A lone tryptophan sat among the residues of this site, on a helical surface bordered by loops bearing arginines. The target was a HigA family addiction module antidote protein from Undibacterium, and the binder was a 92-residue minibinder.

Target sequence: MKNKPIERDPNRKPTHPGEILKENVLPELRISQAALAKKLNVSRYTISKILQAKASLNAEISVALEAHVGSTAEQWMRMQIAHDLWVARRSAKLY

Starting binder: MTLEEELEEILNSEIDTDDASEVVLVVRQRVYKKNKKIYEELRKILKKASKELTGKEILEELVEVIEKYASKEDAEELLKFAIEHFRKLRAQ

The two are predicted to dock like this:
Amino acid sequence: MKNKPIERDPNRKPTHPGEILKENVLPELRISQAALAKKLNVSRYTISKILQAKASLNAEISVALEAHVGSTAEQWMRMQIAHDLWVARRSAKLY
Amino acid sequence: MTLEEELEEILNSEIDTDDASEVVLVVRQRVYKKNKKIYEELRKILKKASKELTGKEILEELVEVIEKYASKEDAEELLKFAIEHFRKLRAQ
Repeated sequence: MKNKPIERDPNRKPTHPGEILKENVLPELRISQAALAKKLNVSRYTISKILQAKASLNAEISVALEAHVGSTAEQWMRMQIAHDLWVARRSAKLY
Repeated sequence: MTLEEELEEILNSEIDTDDASEVVLVVRQRVYKKNKKIYEELRKILKKASKELTGKEILEELVEVIEKYASKEDAEELLKFAIEHFRKLRAQ
């Protein structure tokens, strides 16, 4: 029997890519937030907000992540989009 | 529970593509500059994952790559890491 796509529980919050950067990437590469900001050509403020899940990746940052950190730009963007849509949908229901 | 029993339990559970892709992503990051062959093979999985694979198939390919290209000791460490991350995602 072929597997069918499994729908994700809509109440589970998708991982913000900033969490992966903070908890997995920076420790395993042994680099600072400042060093990451320099690699990605963004301000330390921007990186800090992304790591706190308070700002979103864009395509340019995601391509830079692929080049300097790993994974693929597409995977970084898919994670961000899933998170942002989840937040937006919950906000719409609350209003 | 043995590693093989844990893998079987996870592979027979409900696995969406986003959870599975995230596990591949973090394992790939862990092998960055440590195992070039695994690093490149996992990139291929991530590219297919957006178009062609179920969550179960993604994790099965991850396991196959790890077992094929890592030493027994490294494979056990990477698989335990993958299991821990997957369970963390499911507990959220």

All the structures and outcomes here were predicted by computer, and none was checked at the bench.

At the start, the binder's second helix lay across target I20, V25, S71 and Q75, while binder D16 and D19 faced the target loop carrying R8 and R12. A script made each candidate from the best design so far, the parent sequence, and mutations were carried forward only when they improved on it.

## Candidate 1: E14W/T54L/Q92L

Adding E14W/T54L/Q92L to the binder was predicted to weaken binding. All three sat in loops. The tryptophan spread from target I6 onto E7 and R8, binder L54 lost the threonine's contact with target N3, and binder L92 settled against target R12. The added packing apparently did not pay, though no single mutation could be blamed.

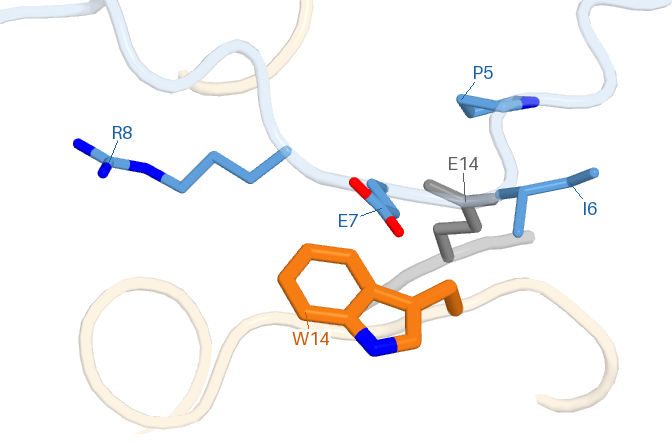
E14W near target I6, E7 and R8, with the old side chain gray, the new one orange and the target's residues blue. Each close-up shows one of several predicted models, with close polar atoms joined by dashes; the description keeps to bonds found in a majority of the models.

## Candidate 2: D19R

As a variant of the parent sequence, D19R was a weaker binder in the model. The aspartate, on helix 2, had formed salt bridges with target R8 and R12, and the mutant could not be placed reliably. An arginine facing two more arginines probably turned attraction into repulsion.

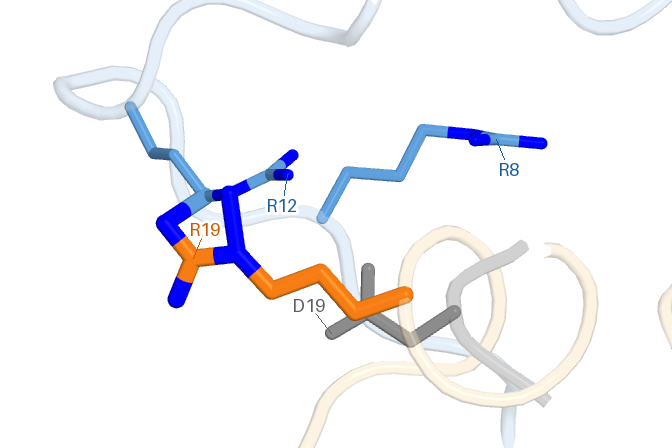
D19R beside target R8 and R12.

## Candidate 3: R90E

For R90E, predicted affinity showed no real departure from the parent. Either side chain at this helix 5 position only grazed target R12, which may be why reversing the charge mattered so little. Elsewhere, contacts appeared with target E28 and V69, while packing against Q75 was lost.

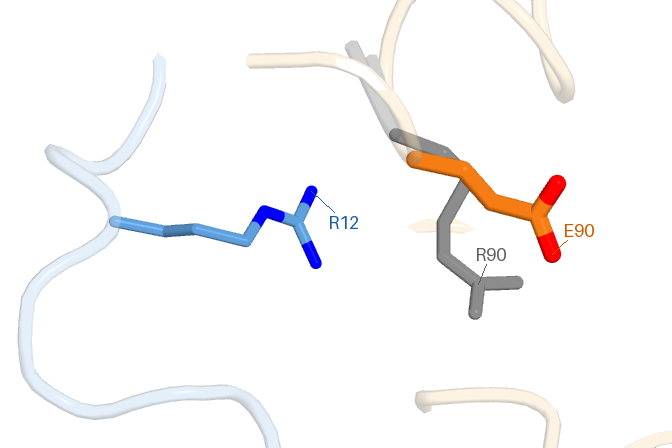
R90E near target R12.

## Candidate 4: E22N

When E22N was assessed, the modelled binder underperformed the parent. On helix 2, the glutamate had hydrogen bonded to target T15 and rested against T15 and I20. With asparagine, no dependable arrangement emerged, suggesting that the glutamate's reach, its charge or both were needed.

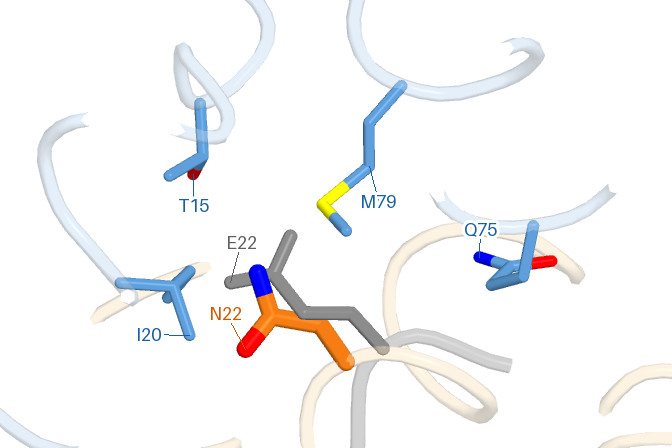
E22N among target T15, I20, Q75 and M79.

## Candidate 5: S21A/K56R/R90Q

So here was the deal with S21A/K56R/R90Q: it was expected to bind about the same. Before and after, binder position 21 on helix 2 skimmed target Q75, position 56 on helix 4 had no lasting contact, and position 90 brushed target R12. These peripheral changes seemed tolerated, even though binder L25 stopped packing against target Q75.

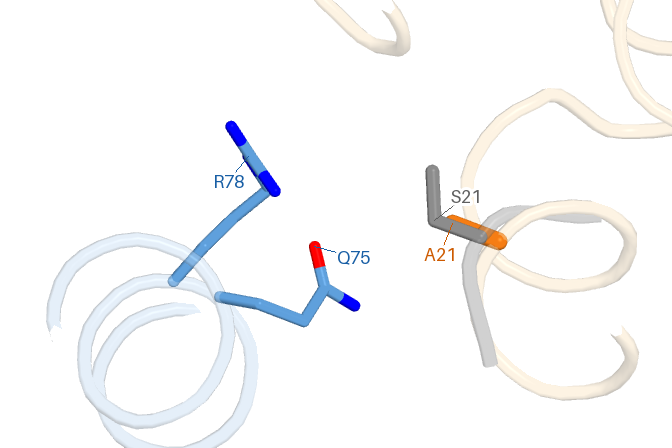
S21A near target Q75 and R78.

## Candidate 6: E14T

The computed verdict on E14T was that binding held steady. Threonine leaned on target I6 just as glutamate had, so this loop contact apparently required neither a long side chain nor a negative charge.

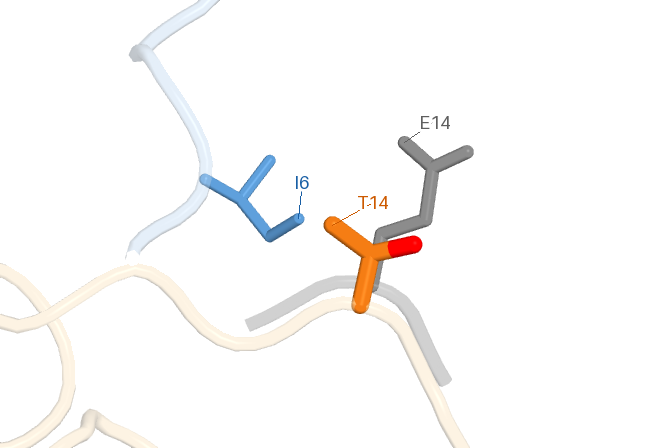
E14T beside target I6.

## Candidate 7: E22A/L89I

Introducing E22A/L89I was predicted to make binding far weaker. Alanine removed the group that had hydrogen bonded to target T15, and isoleucine replaced a helix 5 leucine whose backbone had bonded to target R12. The binder's placement became uncertain. That fitted the earlier sensitivity of binder E22, although either mutation could have contributed.

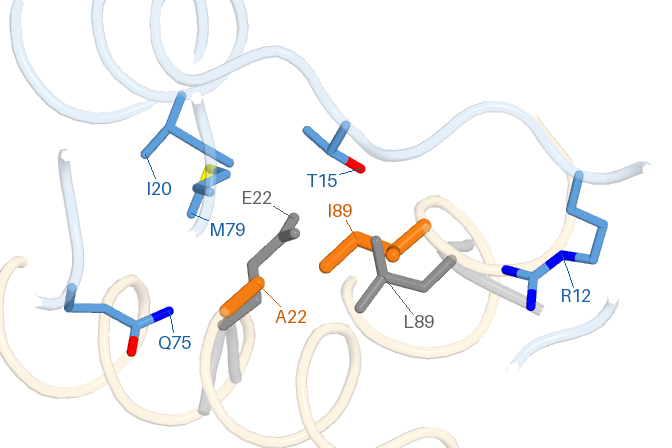
E22A and L89I with target R12, T15 and I20.

## Candidate 8: D19E

Compared with the parent sequence, D19E was modelled as an equally effective binder. The longer acid kept the salt bridge to target R12 and gave up the one to R8, which binder D18 picked up. Packing against target Q75 was lost, but keeping a negative charge by the arginines appeared to suffice.

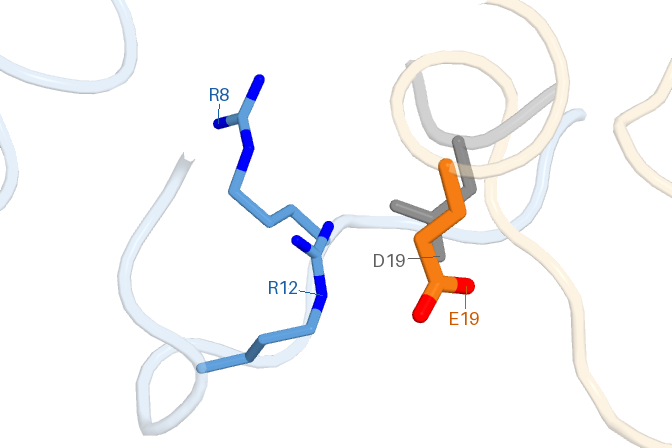
D19E beside target R8 and R12.

## Candidate 9: D19P/Q92D

For D19P/Q92D, predicted affinity declined steeply from the parent. Binder D19 had paired with target R8 and R12, whereas the terminal Q92 had hardly reached the target. No trustworthy complex resulted. Proline removed the charge and may have disturbed helix 2, but its effect was not isolated.

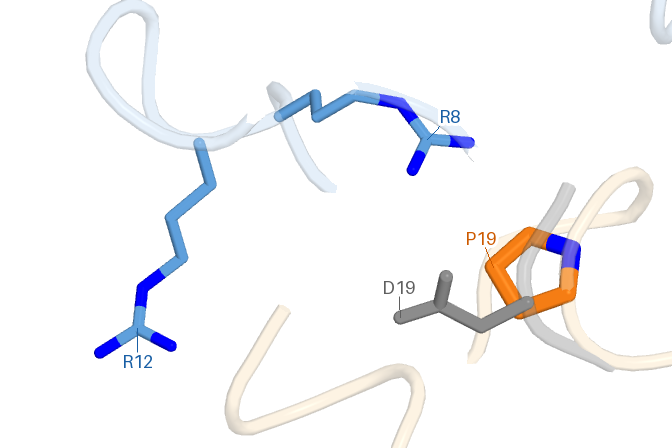
D19P beside target R8 and R12.

## Candidate 10: E22R/R43K/F81Y

On assessment, E22R/R43K/F81Y fell far below the parent in predicted binding. Binder E22 had engaged target T15 and I20, binder R43 on helix 3 had formed a salt bridge with target E66, and binder F81 on helix 5 had made only glancing contact. The mutant had no clear docking position. Reversing the charge at binder position 22 was a plausible cause, though unproven.

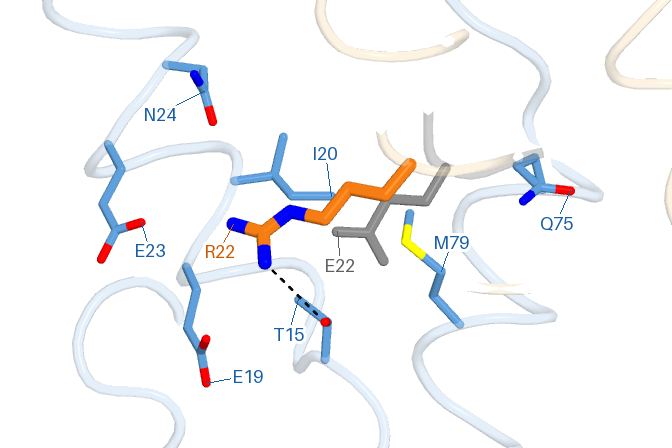
E22R among target T15, E19, I20, E23 and N24.

## Candidate 11: K88R

The story with K88R was that it bound about the same in the model. The helix 5 lysine had scarcely met target E23, and arginine found no regular partner. Exchanging positive side chains at the rim seemed to matter little.

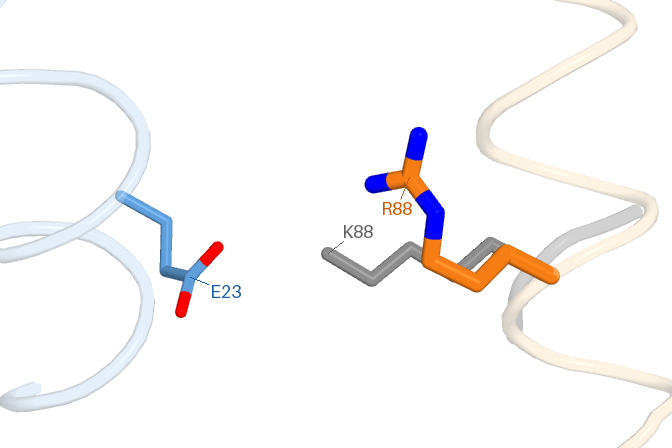
K88R near target E23.

## Candidate 12: H85N/L89E

The verdict on H85N/L89E was that predicted binding worsened. On helix 5, the histidine had lightly touched target I20 and N24, and the leucine's backbone had bonded to target R12. The new complex was too uncertain to interpret. Glutamate could in principle make the same backbone bond, so the contacts left the loss unexplained.

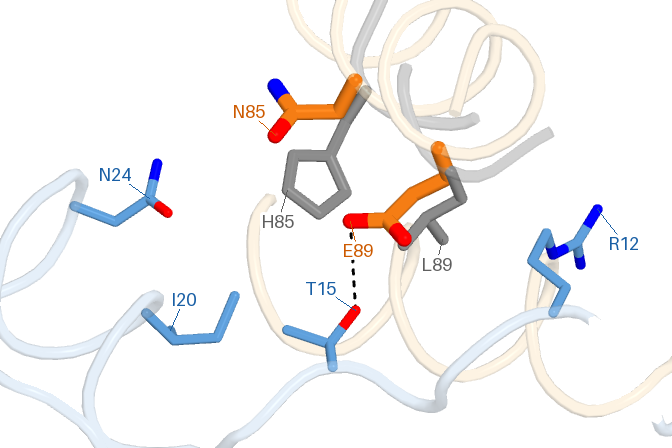
L89E and H85N with target R12, T15, I20 and N24.

## Candidate 13: L25Q/R43Q

Adding L25Q/R43Q was predicted to tighten binding, and this candidate became the parent sequence. On helix 2, the leucine's packing against target S71 and Q75 gave way to faint contacts with those residues and I20, W76 and M79. Binder position 43 traded its salt bridge to target E66 and packing on T72 for contact with S71, including a hydrogen bond to its backbone. Binder R28 also gained a bond to the backbone of target V69, while binder L46 left target Q75.

Glutamine's amide may have suited the exposed backbone of this target loop, but the gain belonged to the pair.

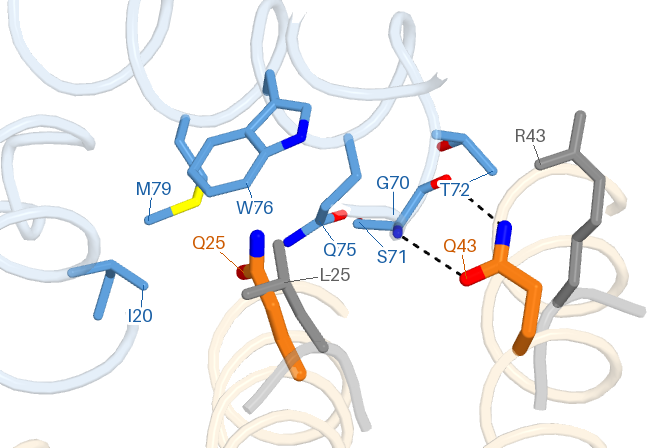
L25Q and R43Q with target I20, G70, S71, Q75 and W76.

## Candidate 14: K33R

As a variant of that new parent, K33R was a far stronger binder by prediction, and it was carried forward. The helix 2 lysine had made no consistent contact. Arginine hydrogen bonded to the backbone of target E28 and lay against target R30. Its flat guanidinium group can both donate hydrogen bonds and stack, which probably outweighed the nearby like charge and the lost packing of binder D16 on target R8.

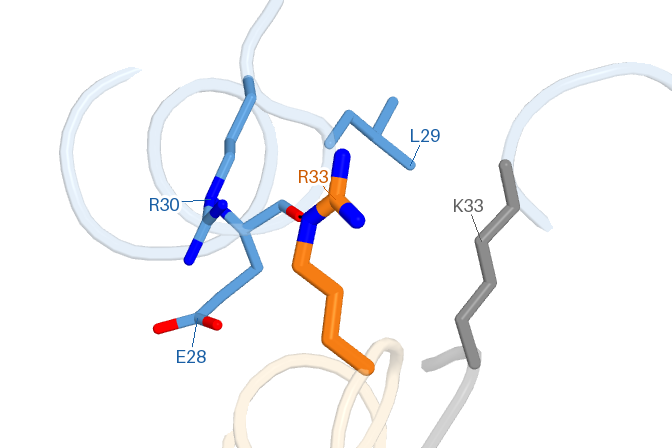
K33R beside target E28, L29 and R30.

## Candidate 15: Q43L/L89M

With Q43L/L89M, computed affinity dropped sharply from the parent. Leucine still touched target S71, but its side chain could not make the glutamine's hydrogen bond. Binder position 89 lost its backbone bond to target R12, and the links to target R78 and V69 went too. These polar losses likely outweighed new contacts from binder D16 and Q25, though the two mutations were not separated.

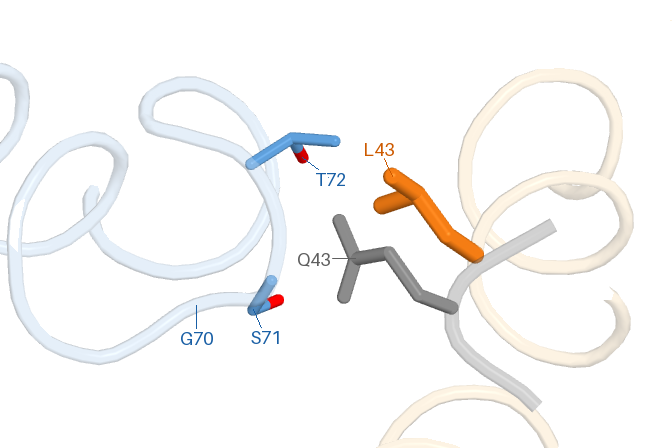
Q43L beside target G70, S71 and T72.

## Candidate 16: Q25F/V26I/L89R

Assessed in the model, Q25F/V26I/L89R greatly underperformed the parent. There, binder Q25 had come to rest on target I20 and hydrogen bond to Q75; phenylalanine instead pressed against target S71, Q75, W76 and M79. Binder I26 added target I20 to the valine's contact with N24, and binder R89 exchanged the backbone bond to target R12 for salt bridges with E19 and E23.

The whole binder shifted, losing its links to target R78 and V69 and the packing of its own E22 on target I20. The bulkier side chains may have gained their contacts at the expense of overall fit.

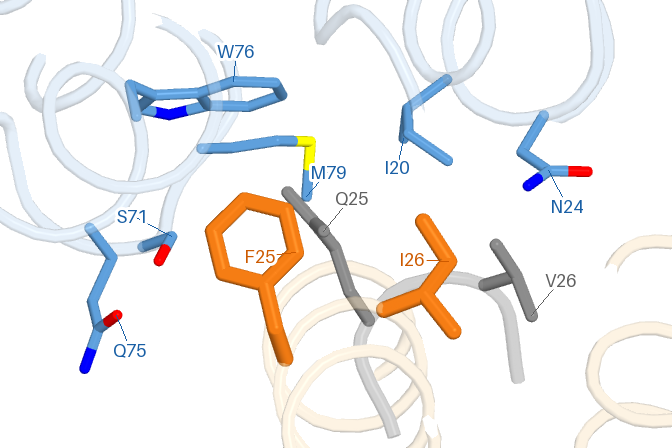
Q25F and V26I among target I20, N24, S71, Q75, W76 and M79.

## Candidate 17: D18I/L46K/F81S

Here was how D18I/L46K/F81S went: it was expected to bind far worse. In the parent, binder D18 on helix 2 had a salt bridge with target R78, binder L46 on helix 3 sat against target S71, and binder F81 just reached target N24. The mutant could not be positioned with confidence. Losing the salt bridge, or loosening the binder's own hydrophobic packing, might have been responsible.

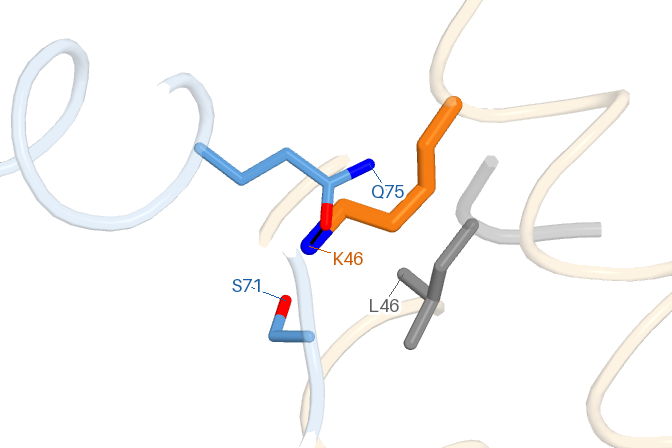
L46K near target S71 and Q75.

## Candidate 18: D16Q

The modelled verdict on D16Q was that binding worsened greatly. This loop aspartate had formed a salt bridge with target R8. Glutamine lay along target I6, E7 and R8, hydrogen bonding to R12 and the backbone of E7. Since this was a single mutation, it suggested that the charge was worth more than those neutral contacts.

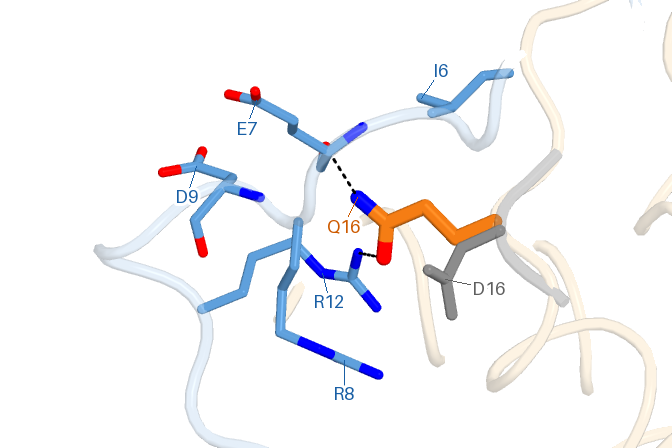
D16Q among target I6, E7, R8 and R12.

## Candidate 19: R28Q/Q29A/L46H

Adding R28Q/Q29A/L46H was predicted to make binding tighter, and all three were kept. On helix 2, binder position 28 moved its hydrogen bond from the backbone of target V69 to that of S71, while the smaller A29 retained contact with target N24 and V25. Binder H46 stayed against target S71, as leucine had. Binder Q25 gained a hydrogen bond to target S71 and packing on S71 and Q75, though binder Y32 left target E28. A closer polar fit around the serine may explain the shared gain.

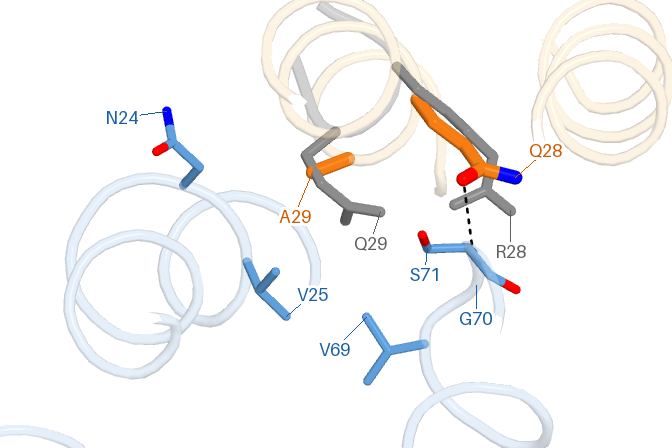
Q29A and R28Q with target N24, V25, V69, G70 and S71.

## What the target wanted

The best design was candidate 19, carrying L25Q/R28Q/Q29A/K33R/R43Q/L46H. It was predicted to bind far better than the start, with a confidently modelled interface.

Final binder: MTLEEELEEILNSEIDTDDASEVVQVVQARVYRKNKKIYEELQKIHKKASKELTGKEILEELVEVIEKYASKEDAEELLKFAIEHFRKLRAQ

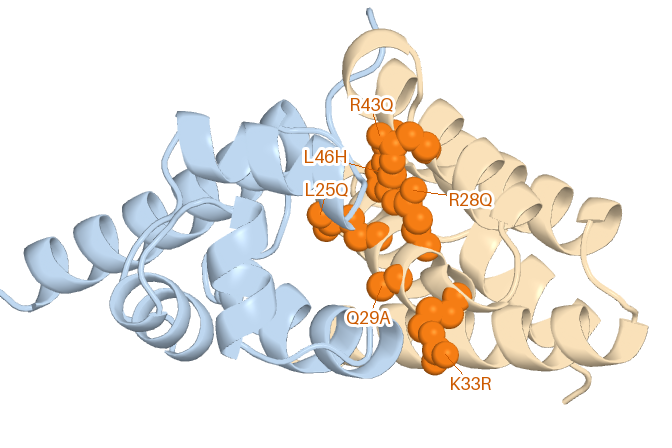
The whole final complex, with the target pale blue, the binder pale orange and the side chains that differ from the start as orange spheres.

The predictions favored acids facing target R8 and R12: aspartate at binder position 16, and aspartate or glutamate at 19. They also favored keeping binder E22 against target T15 and I20. Around target S71, they preferred glutamines at binder positions 25, 28 and 43, accompanied by H46 and, farther along, A29, although these arrived in groups. The clearest single gain came from arginine at binder position 33, beside target E28 to R30. Binder V26 and Y32 supplied hydrophobic contact with target I20 and L29, respectively.

The predictions argued against removing the acids at binder positions 16, 19 and 22. More tentatively, since other mutations came along, they disfavored replacing binder D18 or L89, or putting hydrophobic side chains in place of Q25 and Q43. For this target, the models favored paired charges and well-placed hydrogen bonds over simply touching more surface.